# Side-chain edits in a minibinder for a sugar phosphotransferase

The target is protein-N(Pi)-phosphohistidine--sugar phosphotransferase, or possibly one domain of it: MFGFKKKSKSVKLNAIASGQLISITAVADDVFAQKMMGDGFAVEPNDGEITAPTAGKIESVADTKHAIMMTTTDGLEIMLHLGLDTVKLKGAPFETHVKVGDTVALGDPLVTMDLEAIQAADKKTTVMTVVTNMDDVEKMDVIPNQMVTKNDAVATVTVQSK

The starting design is a helical minibinder of 74 residues: PSEEAKRRAEEILAEAKEILRRLKAREGEMTPEQRFMLHKLEGMYERVKDFVEANFQPMIAVRRLLRLVRRLAQ

A model of the two together, with the target as the first chain:
Amino acid sequence: MFGFKKKSKSVKLNAIASGQLISITAVADDVFAQKMMGDGFAVEPNDGEITAPTAGKIESVADTKHAIMMTTTDGLEIMLHLGLDTVKLKGAPFETHVKVGDTVALGDPLVTMDLEAIQAADKKTTVMTVVTNMDDVEKMDVIPNQMVTKNDAVATVTVQSK
Amino acid sequence: PSEEAKRRAEEILAEAKEILRRLKAREGEMTPEQRFMLHKLEGMYERVKDFVEANFQPMIAVRRLLRLVRRLAQ
């Protein structure tokens, strides 16, 4: 049989903040660094404006506002996790600009993080973009560590064929 | 719905917690590799618990936690 291979779909993900892009394995939280929540990337932000890494739908926002779950039309489930151990700050450093059910476009504002308040509470401000449904992912390519802006595409996720 | 998802996540966490409790009681009988995995899963449990308490249910991760703790207990 002359092979017709199902066409793989690719999703590009922007950085969610401006700053230093780092590998997820370099995050100072072993659960994320060991990819127990999924594969992804992180940014050490230089400002607190957090924006959508791709178009999608907001599925969940933590009561403590430190985490957002979104889905893409290609079926990716993406966790945006804002800071490390920031659940303990009970939402204080976060101003959320979206709600569950919202459809967002690439680059739409999601959250304003108060970086100084988080640092004053002795918490790291590292922001993470994590694909949680890795069984649906063929591969993920992340660019080398470098300074980025939230306008930069930093990852390409190849989604398993239907 | 999200209320049903929270209830299901809480049930999964309770089972994972009980398995982890039993494993921790026998930590001294584990190999270094098993102890390392136990510590990883305890950390994952705490992260998932915090999410669920904040009404945030990453259900794929919640189910993965239980699968991994059951595997360690075998």
């Amino acid at each position: 049989m002359f092979g017709f291979k199902k066409k793989s779909k690719s999703v590009k993900l922007n950085a969610i903040a401006s700053g230093q892009l780092i590998s997820i394995t370099a995050v100072a939280d072993d659960v994320f660094a060991q990819k127990m929540m999924g594969d992804g990337f992180a940014v050490e932000p230089n400002d607190g404006e957090i924006t959508a890494p791709t178009a999608g739908k907001i599925e969940s926002v933590a009561d403590t506002k430190h985490a957002i779950m979104m889905t893409t039309t290609d079926g990716l489930e993406i966790m945006l996790h804002l800071g490390l151990d920031t659940v303990k700050l009970k939402g204080a450093p976060f101003e959320t600009h979206v709600k569950v059910g919202d459809t967002v476009a690439l680059g739409d504002p999601l959250v304003t993080m108060d970086l100084e308040a988080i640092q004053a509470a002795d918490k790291k401000t590292t922001v993470m973009t994590v694909v949680t449904n890795m069984d649906d992912v063929e591969k993920m390519d992340v660019i080398p560590n470098q300074m980025v802006t939230k306008n930069d595409a930093v990852a390409t996720v190849t989604v398993q064929s239907k | 719905p999200s209320e049903e998802a929270k209830r299901r996540a809480e049930e999964i966490l309770a089972e994972a917690k009980e398995i982890l409790r039993r494993l921790k009681a026998r930590e001294g009988e584990m190999t270094p590799e098993q102890r390392f995995m136990l510590h990883k899963l305890e950390g994952m449990y705490e992260r998932v618990k915090d999410f669920v308490e904040a009404n945030f249910q990453p259900m794929i991760a919640v189910r993965r936690l239980l699968r991994l703790v059951r595997r360690l207990a075998q």

The site on the target includes a nonpolar patch, formed by V31, F32, M36 and M37 and bordered by D29, D30 and Q34. Nearby lie a strand surface bearing A67, M69, M79 and H81, and a loop carrying D63, T64 and H66. The binder meets them with its second helix, its third helix and the loop between the two.

Each variant makes one edit to the parent, meaning the best design so far. All structures and outcomes here are computational estimates, and none has been measured.

## R47I

Replacing R47 in the binder's second helix with isoleucine is predicted to be beneficial. Arginine forms a salt bridge with target D29 and rests against M37. Isoleucine gives up the bridge but touches both V31 and M37, and binder M44 now reaches these residues too. Covering the nonpolar patch seems to be worth more than the charge pair. This variant becomes the parent.

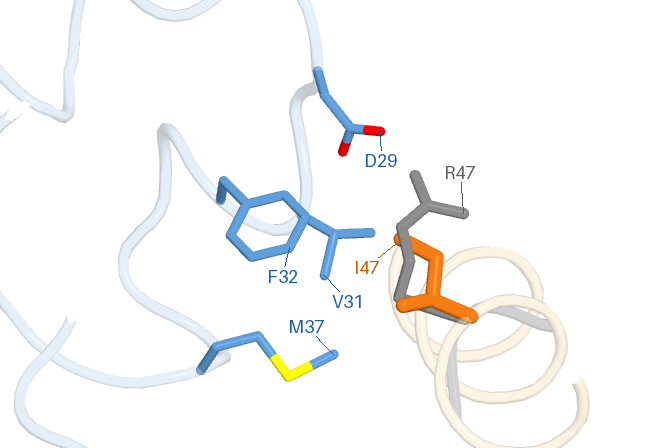
R47I, with the old side chain in gray, the new one in orange, and target D29, V31, F32 and M37 in blue. Throughout, dashed lines are the polar contacts of just the one model drawn; the text follows the consensus of the predictions, so the two can differ.

## A54L

With A54L, at the end of the second helix, computed binding goes down sharply. The backbone hydrogen bond to target D63 survives, and leucine adds side-chain contact there. Despite some gains elsewhere, binder I47, D50 and F51 lose touch with target M37, V87 and H66, respectively. A bulky residue this close to the target's backbone probably shifts the whole helix. Alanine stays.

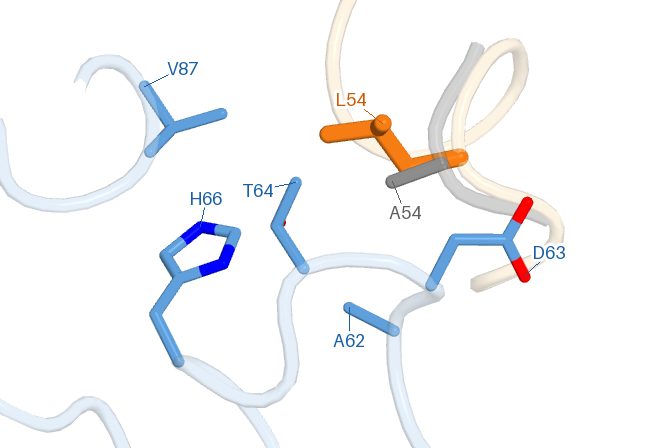
A54L beside target A62, D63, T64, H66 and V87.

## M44F

M44F is predicted to be neutral. In the middle of the second helix, phenylalanine meets target V31, M36 and M37 just as methionine does. The patch appears to accept either hydrophobic side chain, and the parent keeps M44.

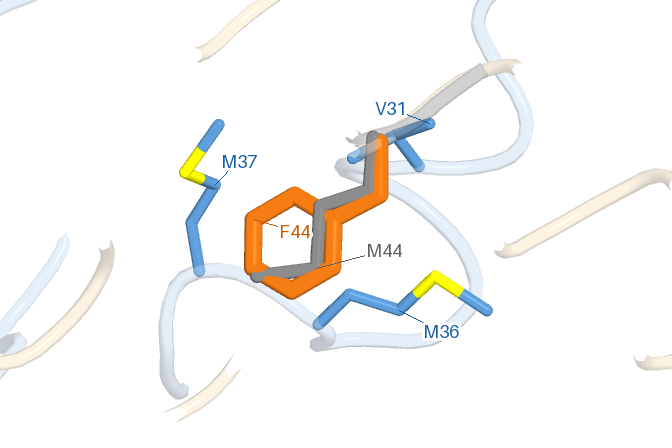
M44F with target V31, M36 and M37.

## N55R

The modelled interaction gets weaker with N55R, in the binder's loop. Asparagine makes a hydrogen bond to target D63, whereas arginine only lies against it. A positive charge looks attractive next to an aspartate, but no salt bridge forms, and the shorter amide probably has the better geometry. The edit is dropped.

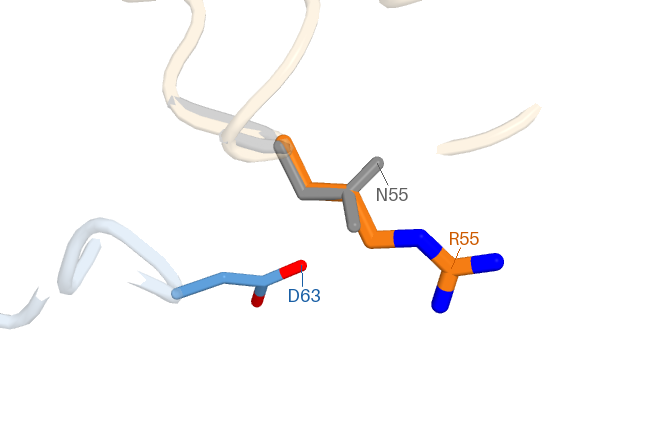
N55R next to target D63.

## K40L

The K40L variant is predicted to bind better. This second-helix lysine touches target Q34 and M36 and forms a hydrogen bond with Q34. Leucine loses the bond, keeps both neighbors and adds D30. Binder F36 also gains contact with target Q34, and binder F56 with target V61. Leucine may suit the rim of the patch because it is less costly to bury than a charge. The new parent carries R47I and K40L.

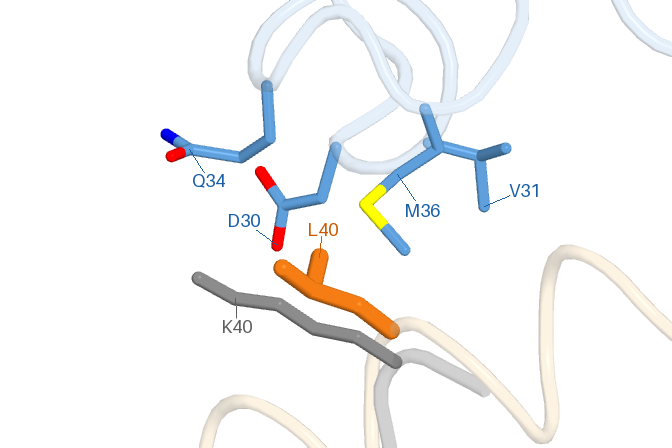
K40L among target D30, V31, Q34 and M36.

## R64K

R64K, in the third helix, leaves computed binding about level. Arginine donates a hydrogen bond to the backbone of target M36, and lysine reaches the backbones of both K35 and M36. The added bond brings no evident advantage, so R64 remains.

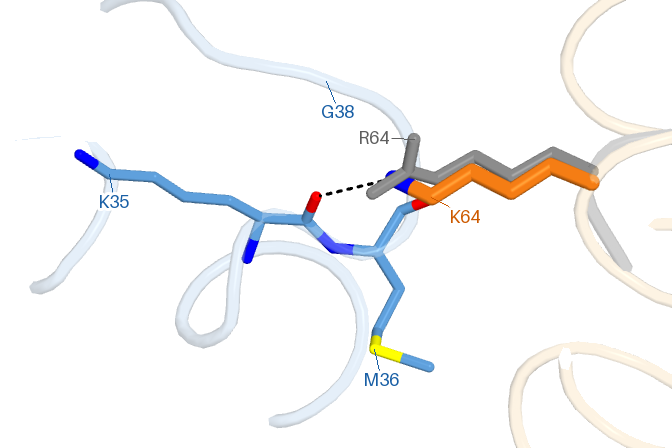
R64K near target K35, M36 and G38.

## R64Q

Glutamine at the same position also ranks alongside the parent and is not kept. It loses the backbone hydrogen bond and only grazes target M36, which suggests that this bond contributes little.

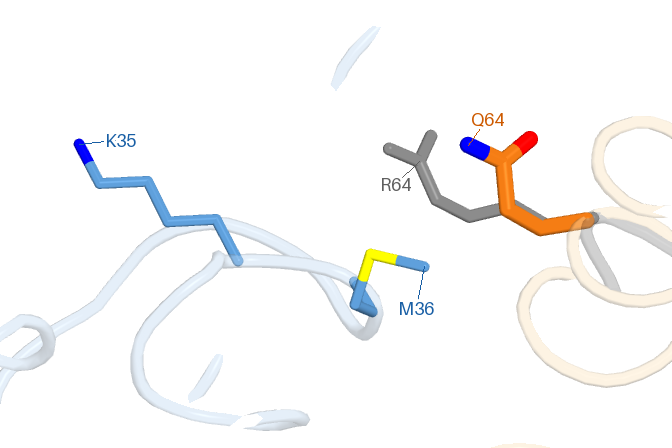
R64Q with target K35 and M36.

## I47L

The predicted effect of I47L is neutral. Leucine keeps target M37 and trades V31 for F32, while binder A61 also comes to meet M37. Nonpolar character seems to matter more here than where the side chain branches. Isoleucine is retained.

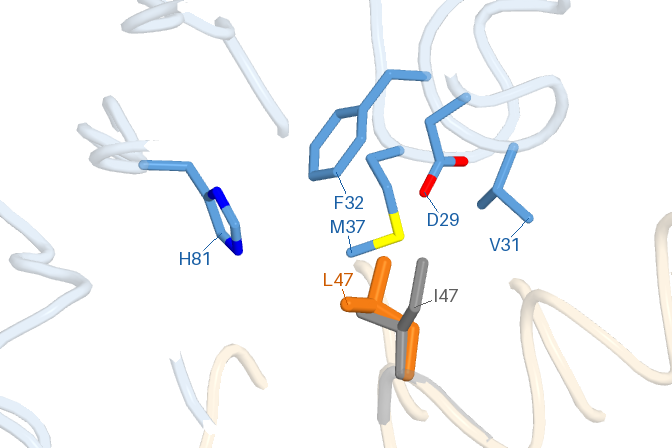
I47L amid target D29, V31, F32, M37 and H81.

## F36K

Computed binding holds steady with F36K, early in the second helix. Phenylalanine leans on target Q34, while lysine finds no lasting partner, so the ring's contact looks dispensable. The parent is unchanged.

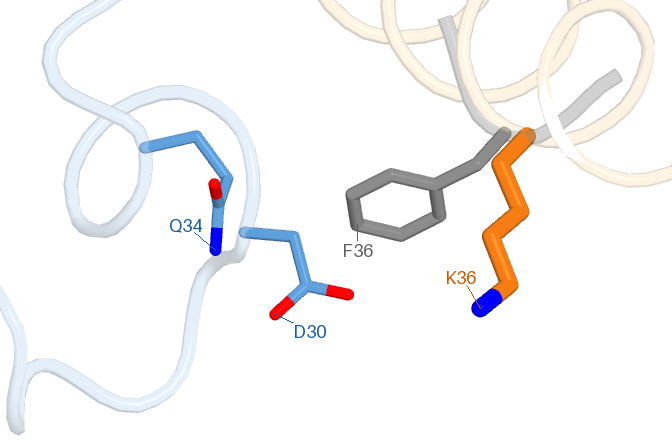
F36K beside target D30 and Q34.

## I60V

Shortening I60 to valine, in the third helix, makes little difference to the ranking. Isoleucine touches target E77, T132 and N133, and valine keeps only N133. Nonpolar contact with these polar residues probably adds little. I60 stays.

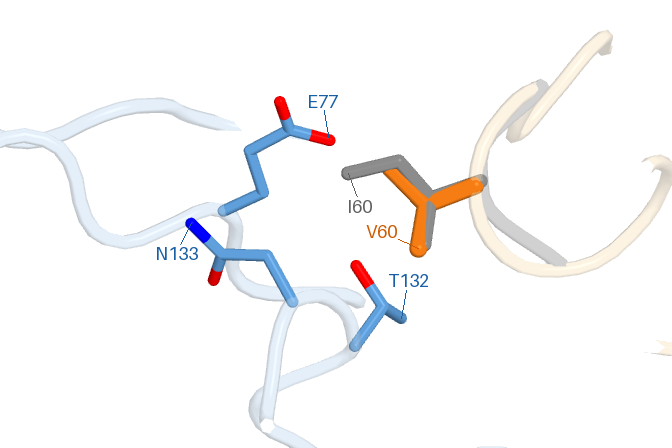
I60V with target E77, T132 and N133.

## H39Y

H39Y, in the second helix, is predicted to be neutral. Histidine just brushes target D30, whereas tyrosine settles against it and forms a hydrogen bond. That bond may simply replace one with water. The edit is not carried forward.

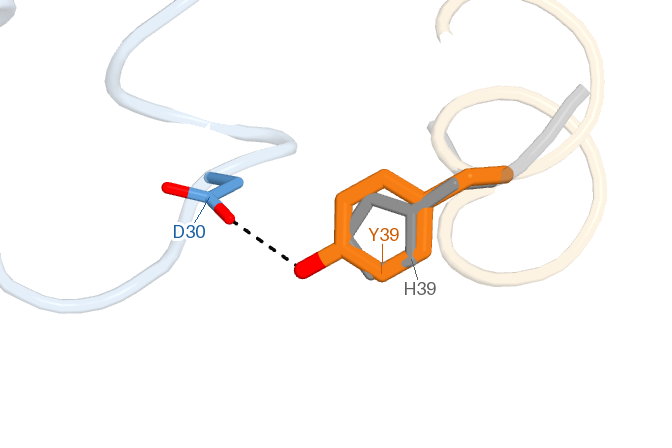
H39Y next to target D30.

## L68V

The L68V variant ranks about the same as the parent and is set aside. This third-helix position loses its faint contact with target M36. Binder L40 also parts from M36, and binder I60 from target E77, so these contacts appear to have some slack.

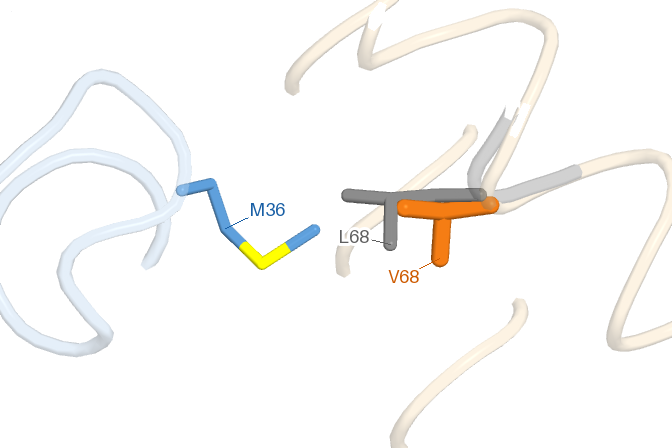
L68V near target M36.

## A14R

With A14R, the modelled interaction is essentially unchanged. Neither residue makes steady contact with the target from this spot in the first helix, which likely explains the result. The parent keeps alanine.

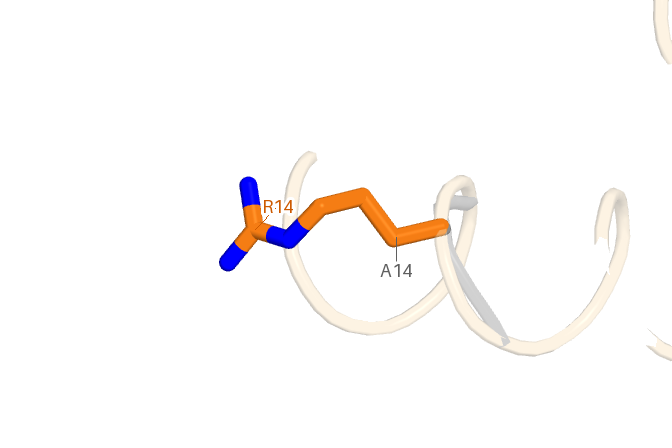
A14R, with no target residue close enough to draw.

## F36V

Valine in place of F36 is predicted to bind about equally well. It remains hydrophobic but no longer reaches target Q34, at no apparent cost. F36 is retained.

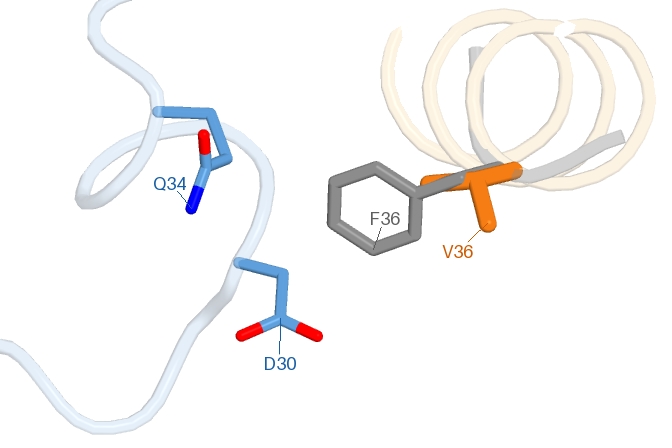
F36V with target D30 and Q34.

## F36E

F36E is also neutral in the predictions and is not adopted. Glutamate loses the contact with target Q34 and gains no other. It presumably stays far enough from target D30 to avoid much repulsion.

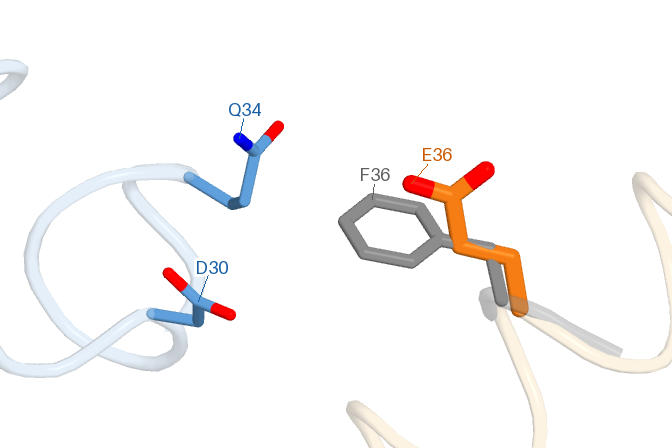
F36E near target D30 and Q34.

## A54G

Computed binding hardly moves with A54G. Glycine preserves the backbone hydrogen bond to target D63 and loses alanine's contact with T64. Taken with A54L, this suggests that smallness matters here and the methyl group is optional. The parent stands.

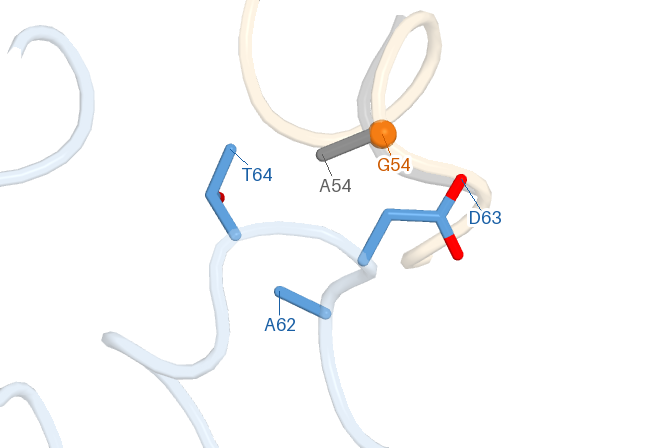
A54G beside target A62, D63 and T64.

## F36R

F36R ranks level with the parent, which stays as it is. The contact with target Q34 disappears, as does that between binder F56 and target V61. Position 36 appears indifferent to aromatic, small nonpolar, acidic or basic side chains.

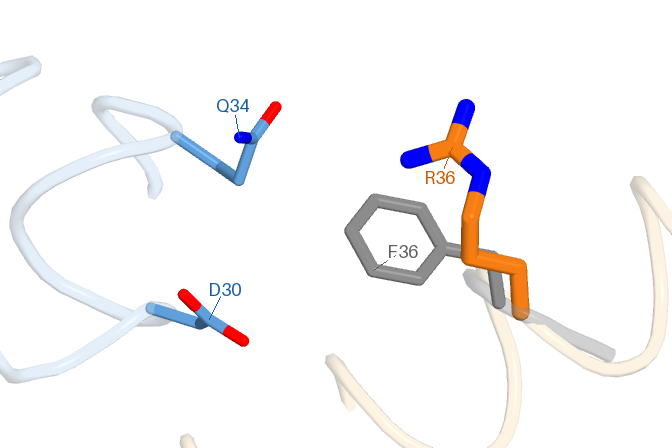
F36R alongside target D30 and Q34.

## F51L

F51L, late in the second helix, is predicted to be neutral. Phenylalanine lies against target H66, M79 and H81, while leucine only skims M37, H66, A67 and M79. Binder P58 and I60 lose target M79 and E77, respectively, but binder V48 and A61 both gain M37. Those gains may compensate, though the contacts do not clearly explain the result. F51 is kept.

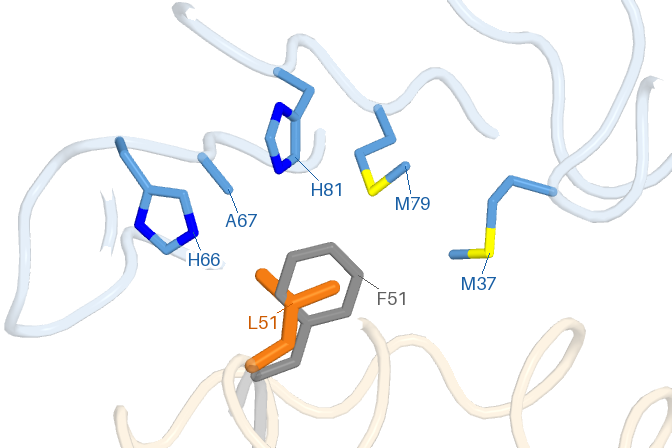
F51L among target M37, H66, A67, M79 and H81.

## The design with R47I and K40L

The best design overall carries R47I and K40L and ranks far better than the start: PSEEAKRRAEEILAEAKEILRRLKAREGEMTPEQRFMLHLLEGMYEIVKDFVEANFQPMIAVRRLLRLVRRLAQ

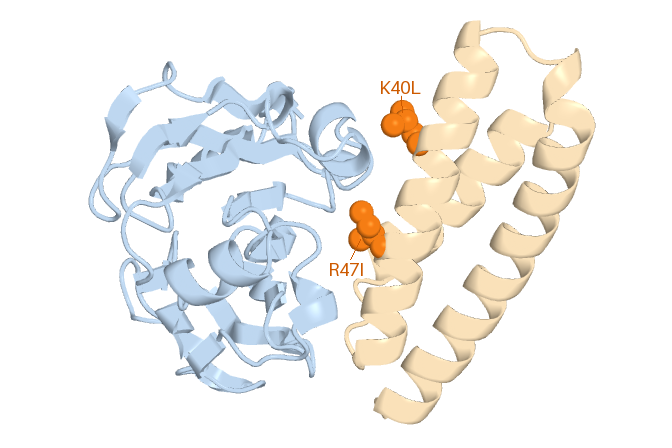
The whole final complex, with the target in pale blue, the binder in pale orange, and the side chains changed by R47I and K40L as orange spheres.

## What this target wants from a binder

The predictions favor a hydrophobic face on the second helix, laid over target V31, M36 and M37. That means leucine at binder position 40, methionine or phenylalanine at 44, and isoleucine or leucine at 47. Lysine at 40 and arginine at 47 rank worse, even though each makes a polar bond to the target.

At target D63, they favor a close fit with hydrogen bonds: a small residue, alanine or glycine, at binder position 54, and asparagine at 55. The edits to avoid are bulky leucine at 54 above all, and arginine at 55.

Binder F51, F56 and P58 cover the target's strand surface around M79. Leucine is tolerated at 51. F56 makes broad contact but is never edited, so its importance is inferred from the modelled structure alone. Binder positions 14, 36, 39, 60, 64 and 68 accept every substitution tried, and extra hydrogen bonds from 39 or 64 bring no predicted gain.